# Substitutions in a minibinder against a pentapeptide repeat protein

The target is a pentapeptide repeat-containing protein from Micromonosporaceae, or possibly one domain of it. The site spans neighbouring strands and loops, where a nonpolar patch is bordered by polar and charged side chains.

Target sequence: MTYATGDLVELASLPYAKYLQPFTAELEIGEDYSEAHVDGAEFDGVQAGGIRFSESALTSVTFTGGNFDRVRLDDVYVSRCRWIGGSWGETSFLNVSVLDSVLAGVQSYGAQWRRVVLKDCKIDSLNLRGARLQDVEFRDCDLTEVDFSDATLVGVTFPGTAIRRARFAKATVKKLDFRTARELDVALGWESLRGAVIGGDQLAEAAPALAQTLGLVVR

Starting binder sequence: SKLERQKARVKAAVDGQYEEFKAEHPGDEEALAEKREYLDNMQERLFEYLEADANGEDWLRRR

The two are predicted to dock like this:
């Protein structure tokens, strides 16, 4: 048995899929939810800080605004979800897959992500200032104006991903190799990427920004 | 309408982010101007997404 066309992970293939129960209740601050399948819900302006989902699935869910600070996701499958604005500060993601989703204008300062894969996502203006990302893969994504400033990135990769106007001011990076990225455009913080690996084509595209960082005048 | 409520929630969140930044950077007019511009541009893109969604467009495929 193999993957469905184009998918890395299908919901039915998860070890907990057979235990999932439809979830139609309202989210309550600080509550723990396990083996929950949230499908098709629209959370507009919801206050649900401190909740936890474990061994759960979110499919076709929309979050507009709201406060989800300190949310924990442990072993969670996310597909076809949309985040438009909202506060997701100091959240914790462990073993999370985010597929075919949109994140736009999400504030996630101080987030802690470990073993997270985002695939086929469009991510615009995601604030990850001060976050810690360990073993995080952005695969075949479009990232626009994502802010990694003051973040710690260990083992973060961008295979097939377009990176546009990203910010890395004061970031700490380890084992960061951009060569598999589809596009690489760093708007701020090249000086914080000591030791990062880039390819020849990427160097050519980055040359004006690197020259400006060094104070060179190019005519 | 649903679109109007969603835009209002986005605007409220963006305005709140500006006020927090302003409180942390009192009197720094250059930083405030840069932050305002960034947030205005972000809000415009978020509104475009909301409008596309209201029209039934596939947001992931939109350029």
């Amino acid at each position: 048995m193999t993957y469905a066309t184009g998918d890395l992970v299908e919901l039915a293939s998860l070890p907990y899929a057979k235990y999932l129960q439809p979830f139609t209740a309202e989210l309550e601050i600080g509550e723990d939810y396990s083996e929950a399948h949230v499908d098709g819900a629209e959370f507009d302006g919801v206050q649900a800080g401190g909740i936890r989902f474990s061994e759960s699935a979110l499919t076709s869910v929309t979050f507009t605004g709201g406060n989800f600070d300190r949310v924990r996701l442990d072993d969670v499958y996310v597909s076809r979800c949309r985040w438009i604005g909202g506060s997701w500060g100091e959240t914790s993601f462990l073993n999370v897959s985010v597929l075919d989703s949109v994140l736009a204008g999400v504030q996630s300062y101080g987030a802690q992500w470990r073993r997270v894969v985002l695939k086929d996502c469009k991510i615009d203006s995601l604030n990850l200032r001060g976050a810690r990302l360990q073993d995080v893969e952005f695969r075949d994504c479009d990232l626009t104006e994502v802010d990694f400033s003051d973040a710690t990135l260990v083992g973060v990769t961008f295979p097939g991903t377009a990176i546009r106007r990203a910010r890395f001011a004061k970031a700490t990076v380890k084992k960061l190799d951009f060569r598999t990225a589809r596009e690489l455009d760093v708007a701020l913080g090249w000086e914080s990427l000591r030791g990062a690996v880039i390819g020849g084509d990427q160097l050519a595209e980055a040359a004006p920004a690197l020259a400006q960082t060094l104070g060179l005048v190019v005519r | 309408s649903k679109l109007e409520r969603q835009k209002a929630r986005v605007k409220a969140a963006v305005d709140g982010q500006y006020e927090e930044f302003k409180a942390e950077h009192p009197g720094d007019e250059e930083a405030l101007a840069e932050k305002r511009e960034y947030l205005d541009n972000m809000q415009e893109r978020l509104f475009e997404y909301l409008e596309a969604d209201a029209n039934g467009e596939d947001w992931l495929r939109r350029r």

The patch includes target Ile84, Val102, Ala104 and Gly105, with Arg82, Lys122, Asp124 and Glu145 around it. The 63-residue binder meets the site with two helices and a C-terminal loop. All structures and outcomes here are computed predictions, not laboratory measurements. Each mutant is made from and compared with the baseline, the best design up to that point, and substitutions are always in the binder.

## Arg45Asp and Asp53Trp

Arg45Asp with Asp53Trp, both in helix 2, scores below the baseline. Binder Arg45 forms salt bridges with target Asp124 and Glu145 and a hydrogen bond to Ser125, while binder Asp53 pairs with target Arg82. The mutant cannot be placed reliably on the target. An aspartate facing two carboxylates may be repelled, but its effect cannot be separated from that of the bulky tryptophan.

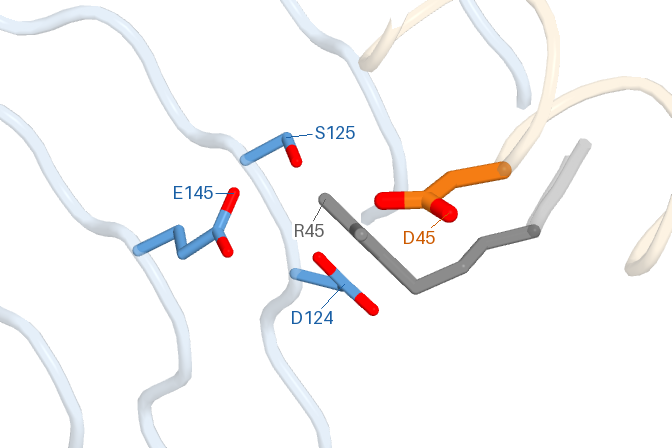
Arg45Asp, with the old side chain in gray, the new one in orange, and target Asp124, Ser125 and Glu145 in blue. Only one of the repeated predictions is pictured each time, with dashes for its possible hydrogen bonds; only those that persist from model to model count as bonds in the text.

## Leu46His

Leu46His, in helix 2, brings a large predicted loss. The leucine rests on target Ile84, Ala104 and Gly105, and with histidine the binding geometry becomes uncertain. A rigid, polar ring is probably a poor match for this close, nonpolar contact.

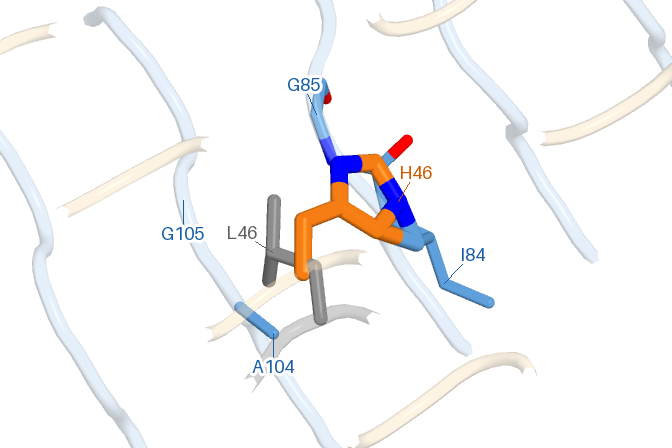
Leu46His beside target Ile84, Gly85, Ala104 and Gly105.

## Tyr49Val and Leu60Asn

Combining Tyr49Val in helix 2 with Leu60Asn in the terminal loop gives a predicted loss. In the baseline, the tyrosine touches target Ile84 and the leucine lies against target Asp100, Ser101 and Val102. No dependable arrangement emerges for the mutant. Both substitutions remove nonpolar surface, so either could be responsible.

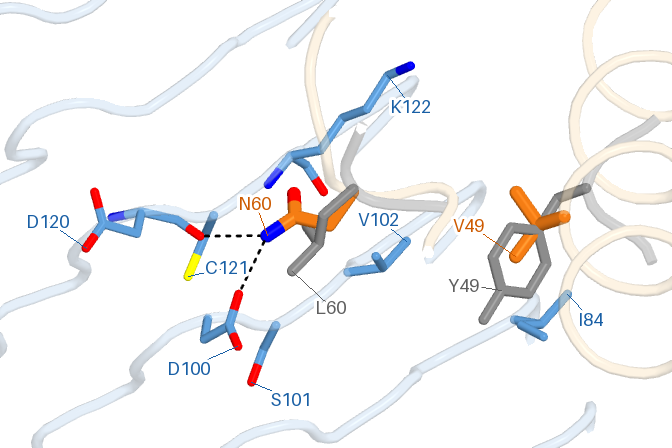
Tyr49Val and Leu60Asn with target residues including Ile84, Asp100, Ser101 and Val102.

## Met42Ala

The helix 2 mutant Met42Ala scores far below the baseline. Methionine reaches target Gly105 and Ser125, both in loops. Alanine is probably too short to cover them, although the mutant's placement is too uncertain to confirm this.

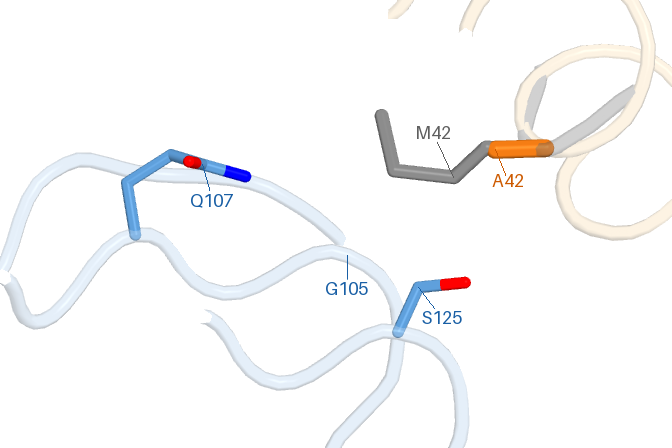
Met42Ala laid onto the baseline's pose, near target Gly105, Gln107 and Ser125.

## Leu46Tyr

A predicted loss follows from Leu46Tyr. Leucine's contacts with target Ile84, Ala104 and Gly105 give way to a poorly defined complex. The larger ring may not fit between helix 2 and the target.

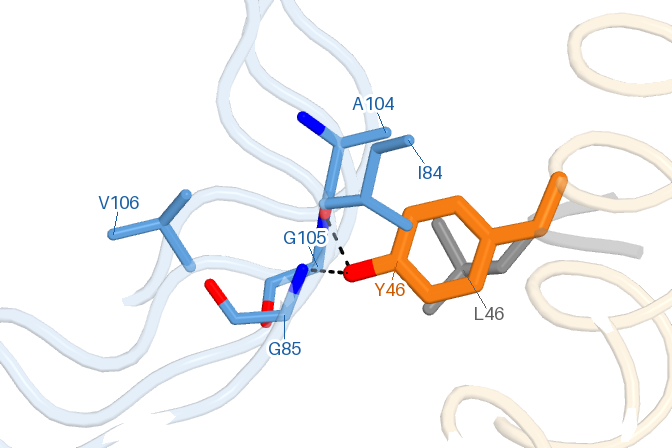
Leu46Tyr with target Ile84, Gly85, Ala104, Gly105 and Val106.

## Arg45Gln and Leu60His

Together, Arg45Gln and Leu60His score far below the baseline. Neutral glutamine cannot reproduce arginine's salt bridges to target Asp124 and Glu145, and histidine puts a polar ring where leucine meets target Asp100, Ser101 and Val102. The new contacts cannot be read with confidence, and the loss cannot be assigned to either substitution alone.

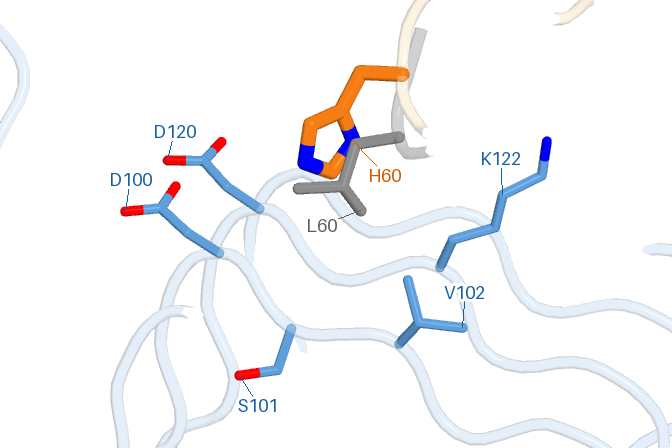
Leu60His laid onto the baseline's pose, near target Asp100, Ser101, Val102, Asp120 and Lys122.

## Leu46Phe

With Leu46Phe, the predicted loss is large. Phenylalanine is nonpolar, like the leucine that sits on target Ile84, Ala104 and Gly105, yet this mutant also lacks a reliable fit. Three rings of differing polarity have now lost here, which suggests a limit on size or shape.

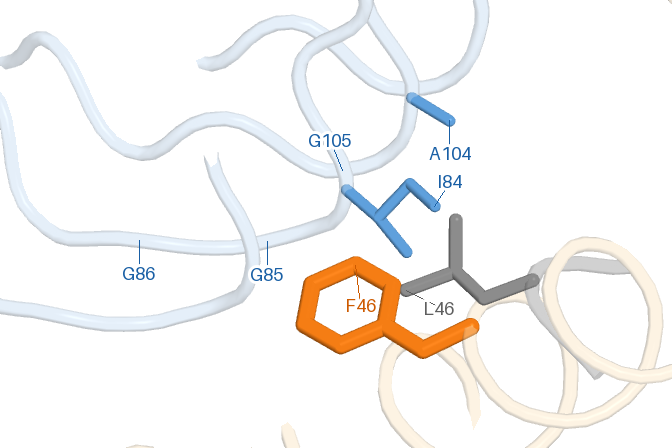
Leu46Phe next to target Ile84, Gly85, Gly86, Ala104 and Gly105.

## Leu46Val

Leu46Val scores about level with the baseline. Valine only grazes target Ile84, Gly85, Ala104 and Gly105. Elsewhere, binder Val10 gains contact with target Ile84, and binder Arg45 loses its salt bridge to target Glu145. A smaller aliphatic side chain seems easier to accommodate than a ring, but it offers no advantage, and leucine stays.

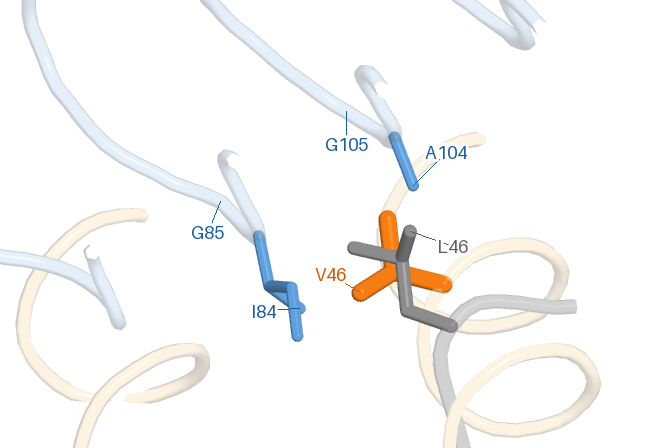
Leu46Val opposite target Ile84, Gly85, Ala104 and Gly105.

## Arg45Met

Arg45Met leaves the prediction essentially unchanged. The salt bridges to target Asp124 and Glu145 and the hydrogen bond to Ser125 disappear, and methionine instead lies against target Ala104 and Asp124. Packing by a long side chain can apparently stand in for the charge, so lost salt bridges alone are unlikely to explain the earlier double mutants at this position. The baseline keeps arginine.

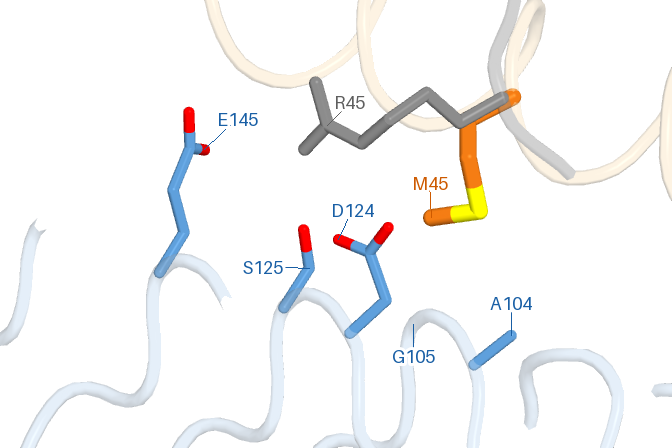
Arg45Met among target Ala104, Gly105, Asp124, Ser125 and Glu145.

## Asp53Phe

Asp53Phe, in helix 2, scores far above the baseline. Aspartate makes a salt bridge to target Arg82, whereas phenylalanine packs against that arginine and also reaches target Ile84 and Val102. Covering more of the nonpolar patch is probably worth more than an ion pair that competes with water. This mutant becomes the baseline.

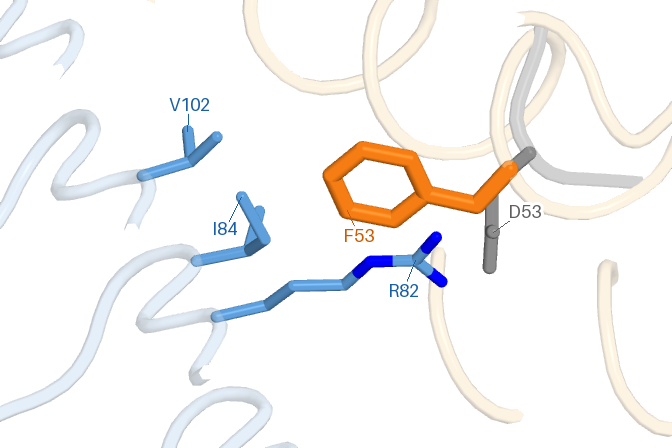
Asp53Phe with target Arg82, Ile84 and Val102.

## Tyr49Phe

Tyr49Phe results in a predicted loss. In the current baseline, binder Tyr49 lies against target Ala104, Lys122 and Asp124 and forms a hydrogen bond to that aspartate. Phenylalanine keeps the packing and adds target Ile84 and Val102, but has no hydroxyl for the bond. The hydrogen bond appears to matter more than the added contact, and tyrosine is retained.

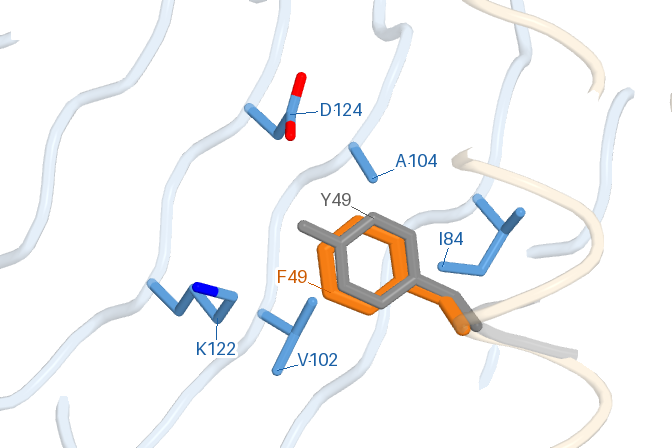
Tyr49Phe alongside target Ile84, Val102, Ala104, Lys122 and Asp124.

## Arg9Leu

In helix 1, Arg9Leu yields a predicted gain. Both side chains touch target Asp44, Gly45 and Thr64, so the local contacts do not explain the difference. Leucine may fill the same space at a lower cost in flexibility and hydration, and binder Arg63 also picks up a contact with target Asp142. Leu9 is carried forward with Phe53.

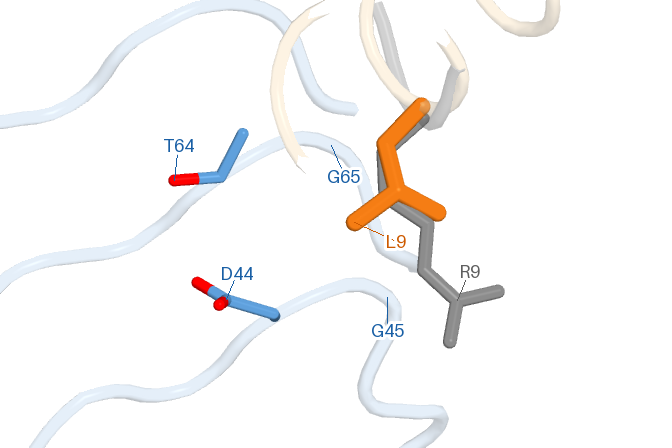
Arg9Leu near target Asp44, Gly45, Thr64 and Gly65.

## Val10Met and Phe53Asp

Pairing Val10Met in helix 1 with Phe53Asp produces a large predicted loss. Valine only brushes target Thr64 and Ile84, while methionine settles on Ile84 and Gly85. The aspartate restores the salt bridge to target Arg82 and touches Ile84, but does not reach Val102. Binder Gln6 gains a hydrogen bond to target Asp44, and binder Leu9 comes away from target Asp44, Gly45 and Thr64.

Given the result of Asp53Phe alone, removing the ring probably contributes, though methionine's own effect is unknown. Neither substitution is kept.

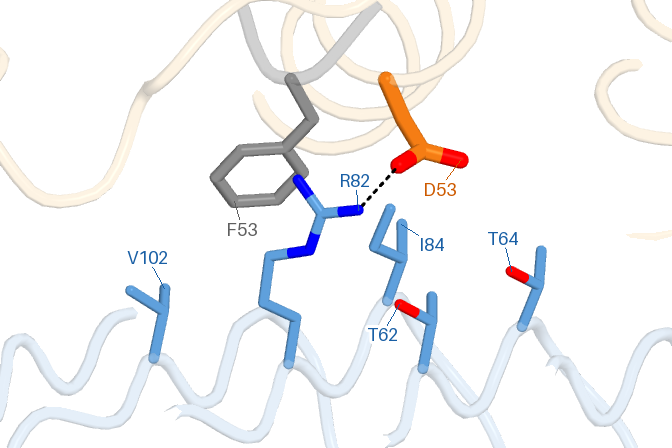
Phe53Asp with target Thr62, Thr64, Arg82, Ile84 and Val102.

## Ala13Phe and Gln17Leu

The helix 1 pair Ala13Phe and Gln17Leu scores above the baseline. Alanine has no consistent contact with the target, whereas phenylalanine spreads over target Gly85, Gly86, Ser87 and Gln107. Leucine stays against target Gln107 but gives up glutamine's hydrogen bond to it. Glycines leave the loop backbone accessible, which may suit a flat ring, but the gain can be credited only to the pair. Both enter the baseline.

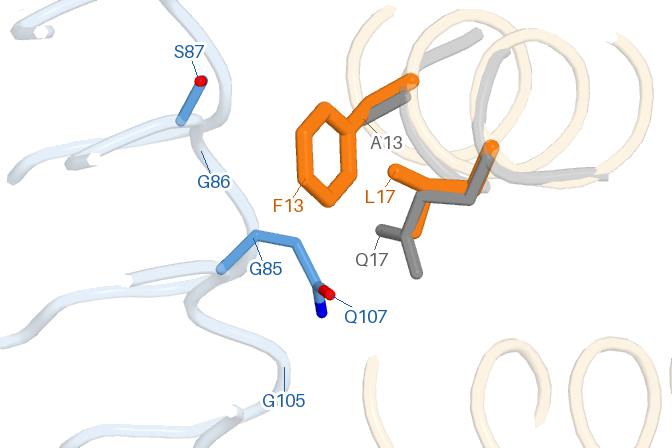
Ala13Phe and Gln17Leu beside target Gly85, Gly86, Ser87, Gly105 and Gln107.

## Leu17Pro

Leu17Pro scores far below the baseline. Leucine's contact with target Gln107 is gone, and binder Phe13 loses target Ser87, although binder Trp59 gains target Lys122. Proline lacks the backbone NH needed for helical hydrogen bonding, so it probably distorts this part of helix 1. Leucine remains.

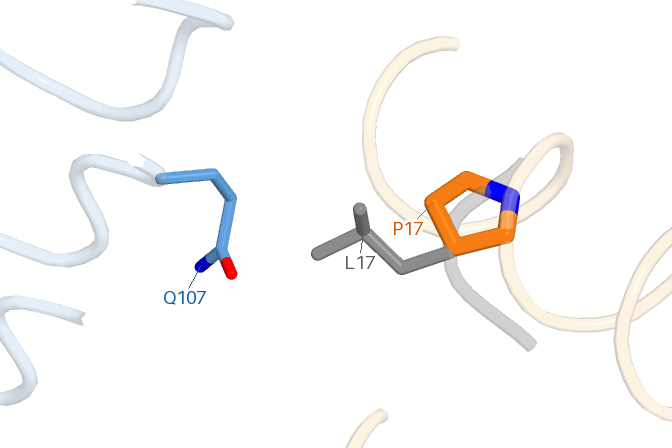
Leu17Pro next to target Gln107.

## The design with Arg9Leu, Ala13Phe, Gln17Leu and Asp53Phe

The best design of the series carries Arg9Leu, Ala13Phe, Gln17Leu and Asp53Phe. It scores far above the starting binder, and its interface is predicted with confidence.

Final binder sequence: SKLERQKALVKAFVDGLYEEFKAEHPGDEEALAEKREYLDNMQERLFEYLEAFANGEDWLRRR

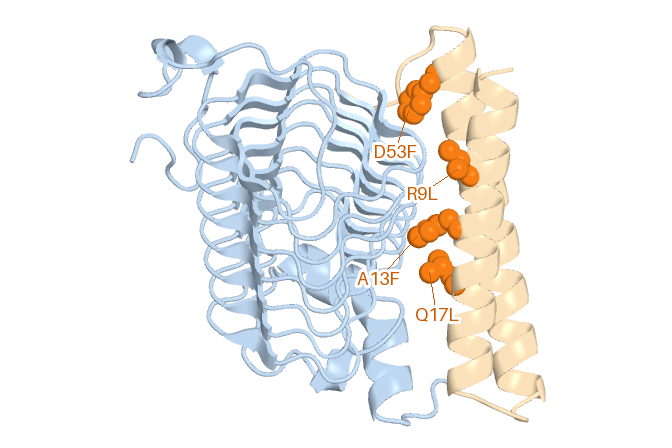
The final complex, with the target in pale blue, the binder in pale orange, and side chains that differ from the start as orange spheres.

## What this target wants from a binder

The predictions favor nonpolar coverage of target Ile84, Val102, Ala104 and Gly105 by helix 2. Binder position 46 suits an aliphatic side chain, leucine or valine, while position 53 does much better with phenylalanine than with aspartate. Position 42 appears to need methionine's reach, and position 49 prefers tyrosine, probably for its hydrogen bond to target Asp124. At position 45, arginine and methionine serve about equally well.

On helix 1, the predictions favor Leu9, along with Phe13 and Leu17 together over the target loops around Gly86 and Gln107. The modelled interface also pairs binder Lys2, Arg5 and Arg63 with target Glu42, Asp44 and Asp120, respectively, though no substitution tests those positions.

The choices predicted to hurt are rings at binder position 46, alanine at 42, loss of the hydroxyl at 49 and proline at 17. Aspartate or glutamine at 45 and polar replacements for Leu60 also call for caution, although they appear only in double mutants.